Mutations in an antibody Fv against an Edwardsiella conserved phage C-terminal domain-containing protein

Target sequence: MAEQVSILIDHLNQNIATLADKLGKPKPLGFRKGTSAAKQVAARLREGFTVEDCLLVMDYLSEMWGADPEMREYLCPTTIFRASKFDERVVKATNWANAGRPSRCGNSWNRGSASPFGASTGPHWNSPEGWESTL

Starting Fv, with heavy and light chains each numbered sequentially: VH: QVQLVQSGAEVKKPGASVKVSCKASGYTFTDYLISWVRQAPGQGLEWMGWINPKNGSTNYAQKLQGRVTMTTDTSTSTAYMELRSLRSDDTAVYYCARGRPYYGSALDLWGRGTLVTVSS VL: DIQMTQSPSSVSASVGDRVTITCRASQGIGLYLAWYQQKPGKAPKLLIYAASSLQSGVPSRFSGSGSGTDFTLTISSLQPEDFATYYCQQYYSPYYTFGGGTKVEIK

The predicted pose of the binder on its target:
Amino acid sequence: MAEQVSILIDHLNQNIATLADKLGKPKPLGFRKGTSAAKQVAARLREGFTVEDCLLVMDYLSEMWGADPEMREYLCPTTIFRASKFDERVVKATNWANAGRPSRCGNSWNRGSASPFGASTGPHWNSPEGWESTL
Amino acid sequence: QVQLVQSGAEVKKPGASVKVSCKASGYTFTDYLISWVRQAPGQGLEWMGWINPKNGSTNYAQKLQGRVTMTTDTSTSTAYMELRSLRSDDTAVYYCARGRPYYGSALDLWGRGTLVTVSS
Amino acid sequence: DIQMTQSPSSVSASVGDRVTITCRASQGIGLYLAWYQQKPGKAPKLLIYAASSLQSGVPSRFSGSGSGTDFTLTISSLQPEDFATYYCQQYYSPYYTFGGGTKVEIK
């Protein structure tokens, strides 16, 4: 459980860094693993949602909310993993992924361009060569 | 007992069709995707496609587009894979496997496989 | 289609050895990577999902790591029952693909 929650928080932080890069903004510090934010993630896993469900919802909302200047602030664990909304978000994220992970433009999906979230593009994540070549 | 039980081995001639069945038991059939995966003798695993039993939607491997049809019968909790215009290189063990409760997941339960032999 | 390249194609090892198998994707797949074990005449068995999450009932000597394009399955201390063929599989795309497999054999 604790290891799975850590992986999911790291994944969200990676999506936030990707969004910052896409917008030409400085990389934010990200969410910490031992906080109340991690409790929301753990609660969904205890309810029977999978690590895969959580990954898909984070990727889907990173694309959907990341494209909206007003919604970007809500890319945090407490909002993403809200119990009353999460089941519906899993369904929507799954459908989005099965459609090819389209990118968001304004209020519509762009079928001609795939979302960058969730892929960790480039030669190698965290390698010195990979990091230097993407800068 | 949670399991997927497949139909028996088949021998077919080139140009024929085969329809393999996969009966689910011990879980809610419509809550999981069913994938079909084949393995030629001495070779690796090849994903063929999946079907969502809840609504009948499918995705097929591009190599098999036009030759494969996947269906389900929810009243019997059974998935079917039909492969048409068989060739000798379609000789393989055909597995059904389910994905976890939501789409886009790993395959956590597998049938024992169905050998399909295509020979003149 | 996303191509999955496994290496090595085979490895010869003794009981107690640490075994490492790698898998490379032709494009980024994030954490959407599974590992399977297959013994002769048997169906594959899921070991690892989401790159590093251990499936229920799988011994803790199995571990997975990596993200993006480069992934590793590690068996920390090989047991007699671990001699098998191992496959990686991506499910980032709605069109799943498997690696070519790695056979782990007795030295």

All structures and binding effects described here are inferred by computation rather than observed.

1. Heavy L33P alters a CDR-H1 leucine with no steady target contact, and heavy Y103A truncates a CDR-H3 tyrosine lying against target Thr94 and Asn98. The pair leaves the predicted hold tighter than in the starting design, and this variant becomes the parent, the base for further mutation. Neither new residue contacts the target steadily, but light Pro94 now meets target Gly100, so the benefit may be indirect.

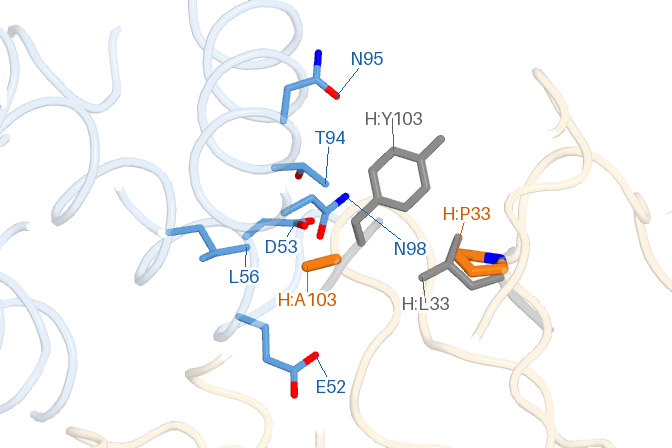
Heavy Y103A and L33P near target Thr94 and Asn98, with old side chains gray, new ones orange and target residues blue. Dashes in these pictures mark polar contacts in a single prediction; a bond that most other predictions lack is treated as absent in the text.

2. Heavy Y102R and S105E replace CDR-H3 residues that respectively pack on target Val90 and graze target Glu52. Bearing these substitutions, the binder is predicted to bind far less strongly, and the parent stays. Arg102 lies against target Thr94. Glu105 hydrogen-bonds to target Thr50 but sits against Glu52 and near Asp53, where like charges plausibly repel.

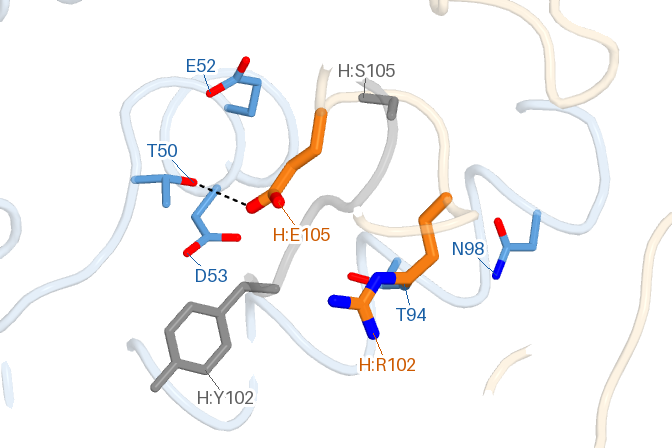
Heavy Y102R and S105E with target Thr50, Glu52, Asp53 and Thr94.

3. Light L31N replaces a CDR-L1 leucine resting on target Leu55. Light Y92F alters a CDR-L3 tyrosine that touches target Arg101 and Ala119 and hydrogen-bonds to Arg101 through its backbone. Together they are expected to lower affinity sharply and are dropped. No reliable pose emerges; a polar amide may suit Leu55 poorly, but neither mutation is isolated.

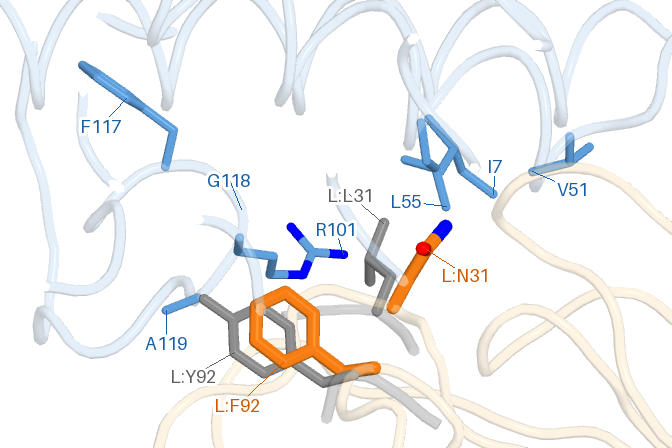
Light Y92F and L31N, superposed on the parent's pose, with target Leu55, Arg101 and Ala119.

4. Light G30L, L31S and Y32D rewrite CDR-L1. Gly30 makes backbone hydrogen bonds with target Gly118 and Ala119, and Leu31 touches target Leu55. Tyr32 packs on target Leu55, Leu56 and Arg101, hydrogen-bonding to both leucine backbones, Asp59 and Arg101. If the binder takes on all three, its predicted engagement is severely impaired, so none is kept. The pose is uncertain, but stripping nonpolar cover from the target leucines is a plausible cost.

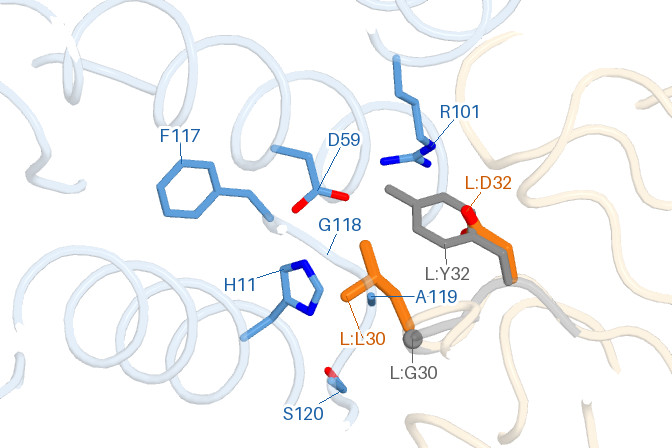
Light Y32D and G30L, superposed on the parent's pose, with target Asp59, Arg101, Gly118 and Ala119.

5. Heavy A103Y restores a tyrosine where alanine makes no steady contact. Light G30D replaces the glycine bonded to the target backbone, and light Y32F removes the hydroxyl beside target Asp59. With these, the binder is expected to bind far less avidly, and the parent stands. Without a dependable pose, the loss cannot be assigned to any one mutation.

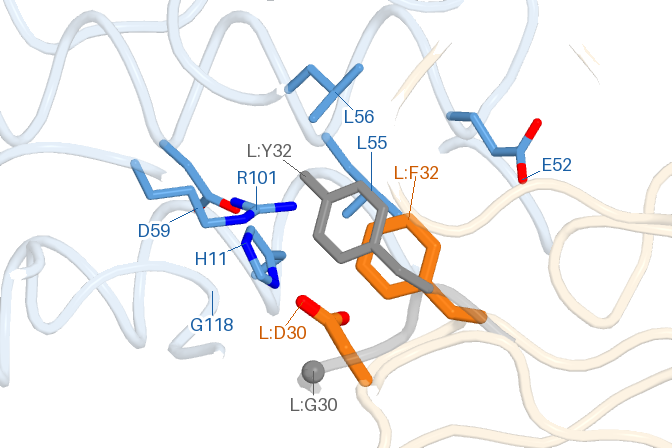
Light Y32F and G30D with target Leu55, Leu56, Asp59 and Gly118.

6. Heavy P101K replaces a CDR-H3 proline lacking steady contact, and light P94Y replaces the CDR-L3 proline against target Gly100. They leave the modelled hold much looser and are discarded. The binder cannot be placed confidently. Losing two prolines may slacken the loops, or tyrosine may be too bulky here.

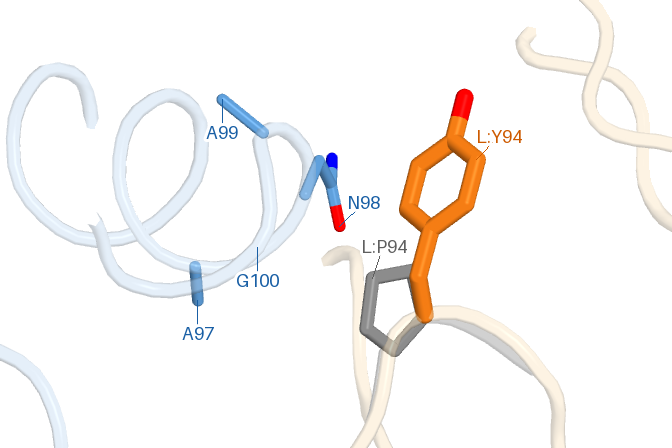
Light P94Y, superposed on the parent's pose, with target Asn98 and Gly100.

7. Light Y32F again removes the hydroxyl from the ring on target Leu55 and Leu56, while light P94V replaces the proline on target Gly100. Bearing both substitutions, the binder is predicted to bind more strongly and becomes the parent. Phe32 packs on target Glu52, Leu55 and Leu56, and Val94 on target Asn98. The hydrogen bonds of Tyr32 vanish, as does that from light Tyr92 to target Arg101, suggesting that nonpolar packing matters more here.

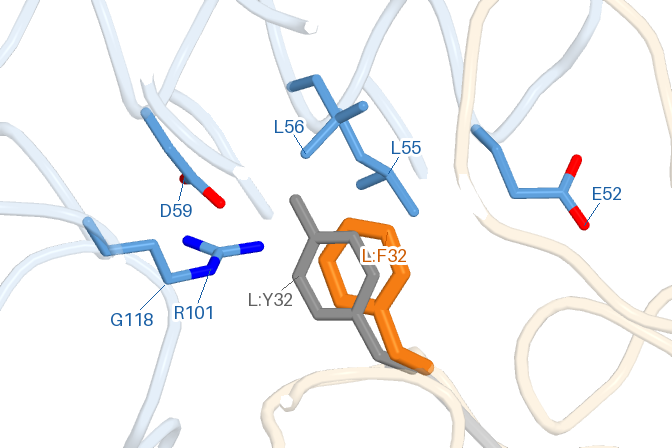
Light Y32F with target Glu52, Leu55, Leu56 and Asp59.

8. Light G30D replaces the glycine bonded to the backbone of target Gly118, and light F32W enlarges the ring on target Glu52, Leu55 and Leu56. These mutations are expected to lower affinity greatly and are not retained. No trustworthy pose results. The indole may be too large, although G30D, shared with variant 5, is also suspect.

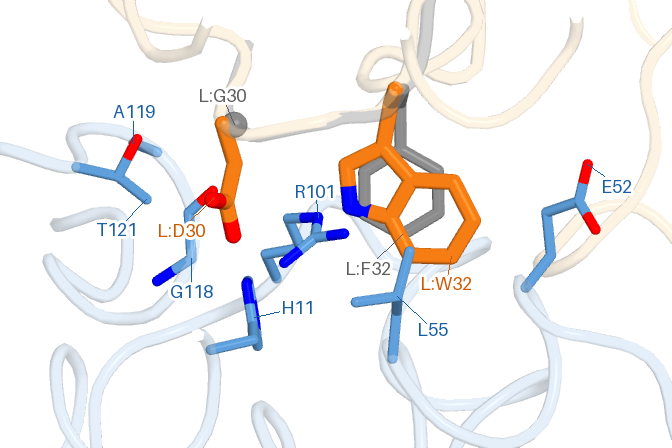
Light F32W and G30D, superposed on the parent's pose, with target Glu52, Leu55 and Gly118.

9. Heavy G104P replaces a CDR-H3 glycine with no steady contact. If the binder takes it on, its computed engagement is enhanced, and the mutation enters the parent. Pro104 packs on target Ala97 and the pose shifts. Heavy Arg100 gains contact with target Glu52 and a salt bridge to Asp53, heavy Trp50 moves from target Asn98 to Trp125, and heavy Tyr102 leaves target Val90 and Thr94. Proline probably helps by stiffening the loop while adding a small nonpolar contact.

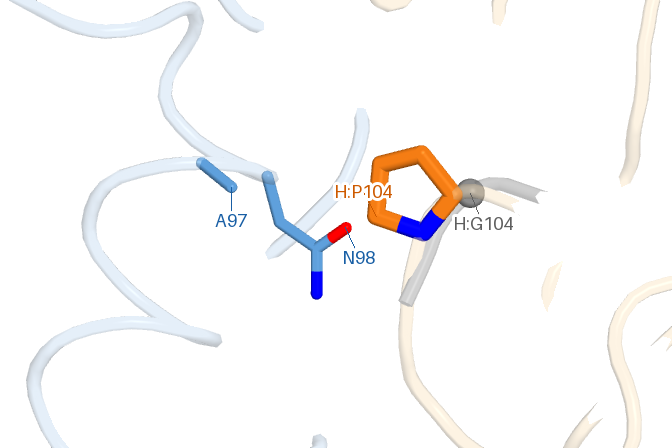
Heavy G104P with target Ala97 and Asn98, the earlier binder superposed on the new pose.

10. Heavy P101G and L107F alter CDR-H3 residues without steady contacts. Heavy Y102R replaces a tyrosine now touching target Trp131 and bonded through its backbone to target Asn98. With all three, the binder is predicted to bind more avidly, and they are carried forward. Arg102 forms a salt bridge with target Asp87 and packs on Val90, while Gly101 and Phe107 make no steady contact. The pose shifts again: heavy Trp50 returns to target Asn98, heavy Ser105 meets target Glu52, light Tyr49 bonds to target Gln4, and heavy Arg100 loses its bridge to target Asp53. Charge pairing may contribute, but variant 2 shows that arginine alone is no guarantee.

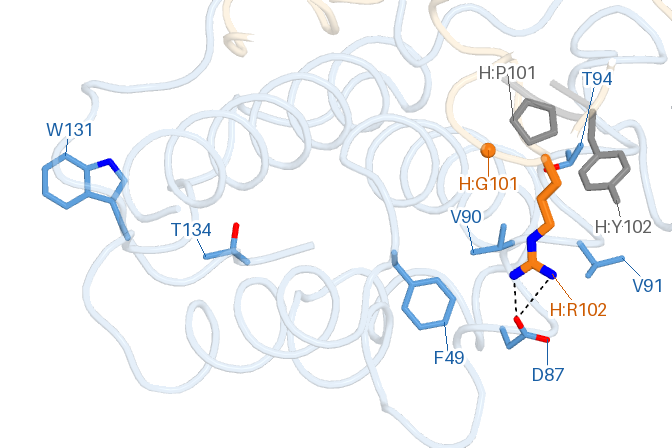
Heavy Y102R and P101G with target Asp87, Val90 and Trp131.

11. Heavy S105D replaces the serine against target Glu52, light I29T a CDR-L1 residue without steady contact, and light V94L the valine on target Asn98. They leave the predicted hold far looser, and the parent is unchanged. Leu94 still touches Asn98, but Asp105 approaches Glu52 and heavy Arg102 leaves target Val90. As in variant 2, repulsion between acids is the likeliest explanation, though not an isolated one.

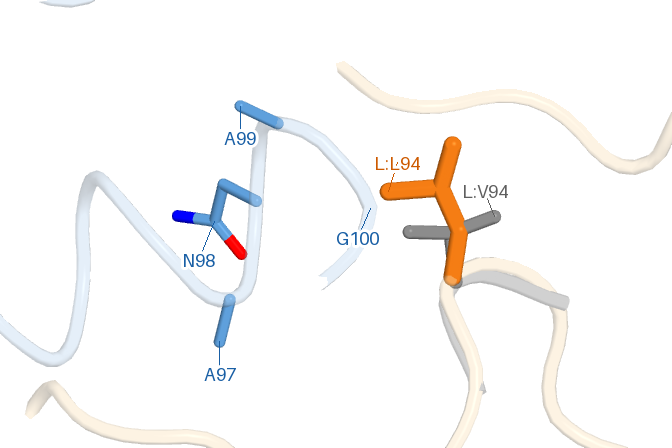
Light V94L with target Ala97, Asn98 and Gly100.

12. Light V94P reverts the valine on target Asn98. Bearing this substitution, the binder is predicted to bind about as strongly, and valine stays. Proline touches target Asn98 and Gly100, so either compact residue seems adequate. This hints that Y32F drove the gain in variant 7, albeit in a different background.

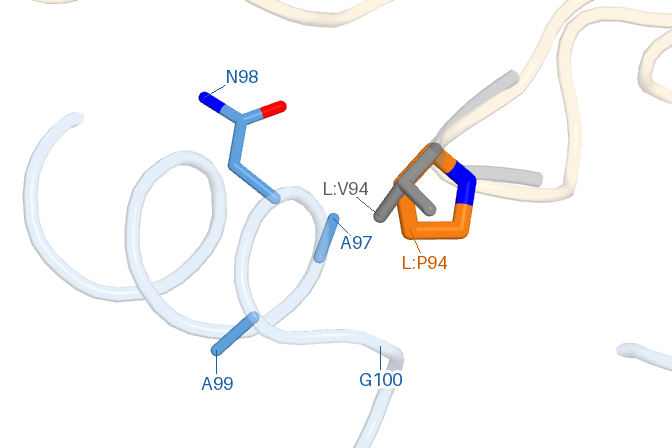
Light V94P with target Asn98 and Gly100.

13. Light G30F replaces a glycine that by now has no steady contact. It is expected to lower affinity and is set aside. Phe30 reaches target His11, Asp59 and Phe117, but light Ser53 loses its hydrogen bond to target Gln4. The added bulk may displace the light chain, consistent with the predicted losses in every variant replacing this glycine.

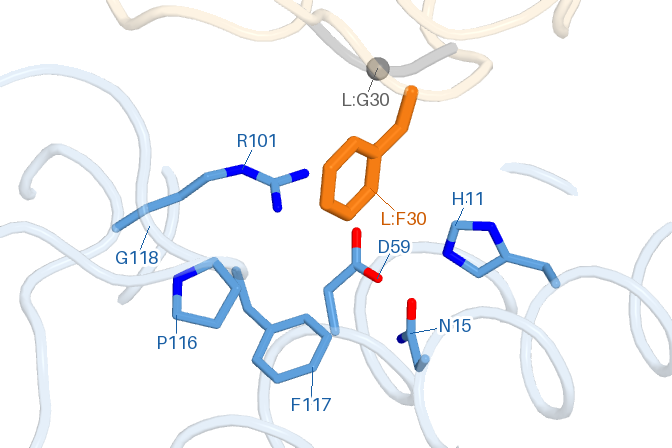
Light G30F with target His11, Asp59 and Phe117.

14. Light F32I replaces the ring on target Leu55 and Leu56. If the binder takes it on, engagement is expected to be impaired, so phenylalanine remains. Ile32 reaches only Leu55, and the bond from light Ser53 to target Gln4 is again lost. A branched side chain apparently cannot span both leucines.

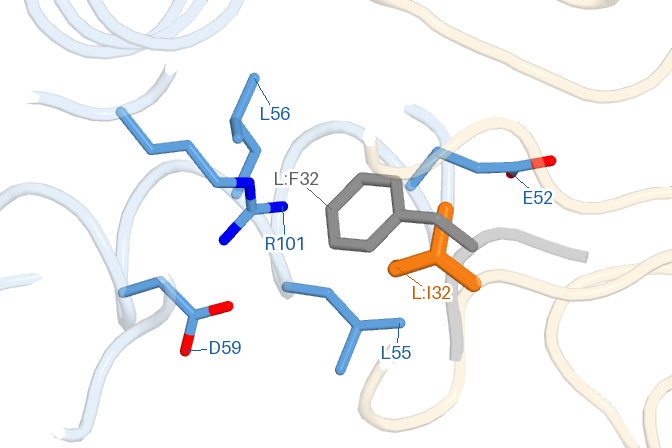
Light F32I with target Leu55 and Leu56.

Variant 10 is the best design overall, with a confidently modelled interface and far stronger predicted binding than the start. It carries heavy L33P, P101G, Y102R, Y103A, G104P and L107F, and light Y32F and P94V.

Final sequence: VH: QVQLVQSGAEVKKPGASVKVSCKASGYTFTDYPISWVRQAPGQGLEWMGWINPKNGSTNYAQKLQGRVTMTTDTSTSTAYMELRSLRSDDTAVYYCARGRGRAPSAFDLWGRGTLVTVSS VL: DIQMTQSPSSVSASVGDRVTITCRASQGIGLFLAWYQQKPGKAPKLLIYAASSLQSGVPSRFSGSGSGTDFTLTISSLQPEDFATYYCQQYYSVYYTFGGGTKVEIK

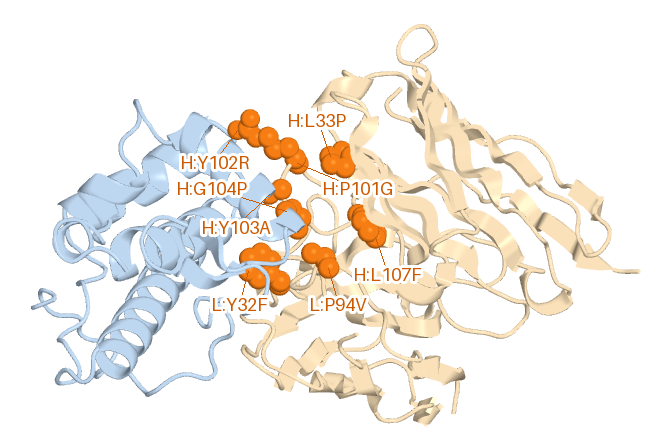
The final complex, with the target pale blue, the binder pale orange and side chains differing from the start as orange spheres.

The predictions favor nonpolar cover for target Leu55 and Leu56, supplied by light Leu31 and especially Phe32. They favor arginines opposite the target's acids, heavy Arg100 at Glu52 and Arg102 at Asp87, with light Tyr91 and a small, neutral heavy Ser105 also meeting Glu52. Target Ala97 and Asn98 suit heavy Pro104, heavy Trp50 and a compact valine or proline at light 94. Light Tyr49 and Ser53 hydrogen-bond to target Gln4, and light Tyr92 rests on target Arg101. The predictions disfavor replacing light Gly30 and exchanging the ring at light 32 for isoleucine. On evidence from combined mutations only, they also disfavor acids at heavy 105, polar residues at light 31, aspartate or tryptophan at light 32, and larger side chains at light 94.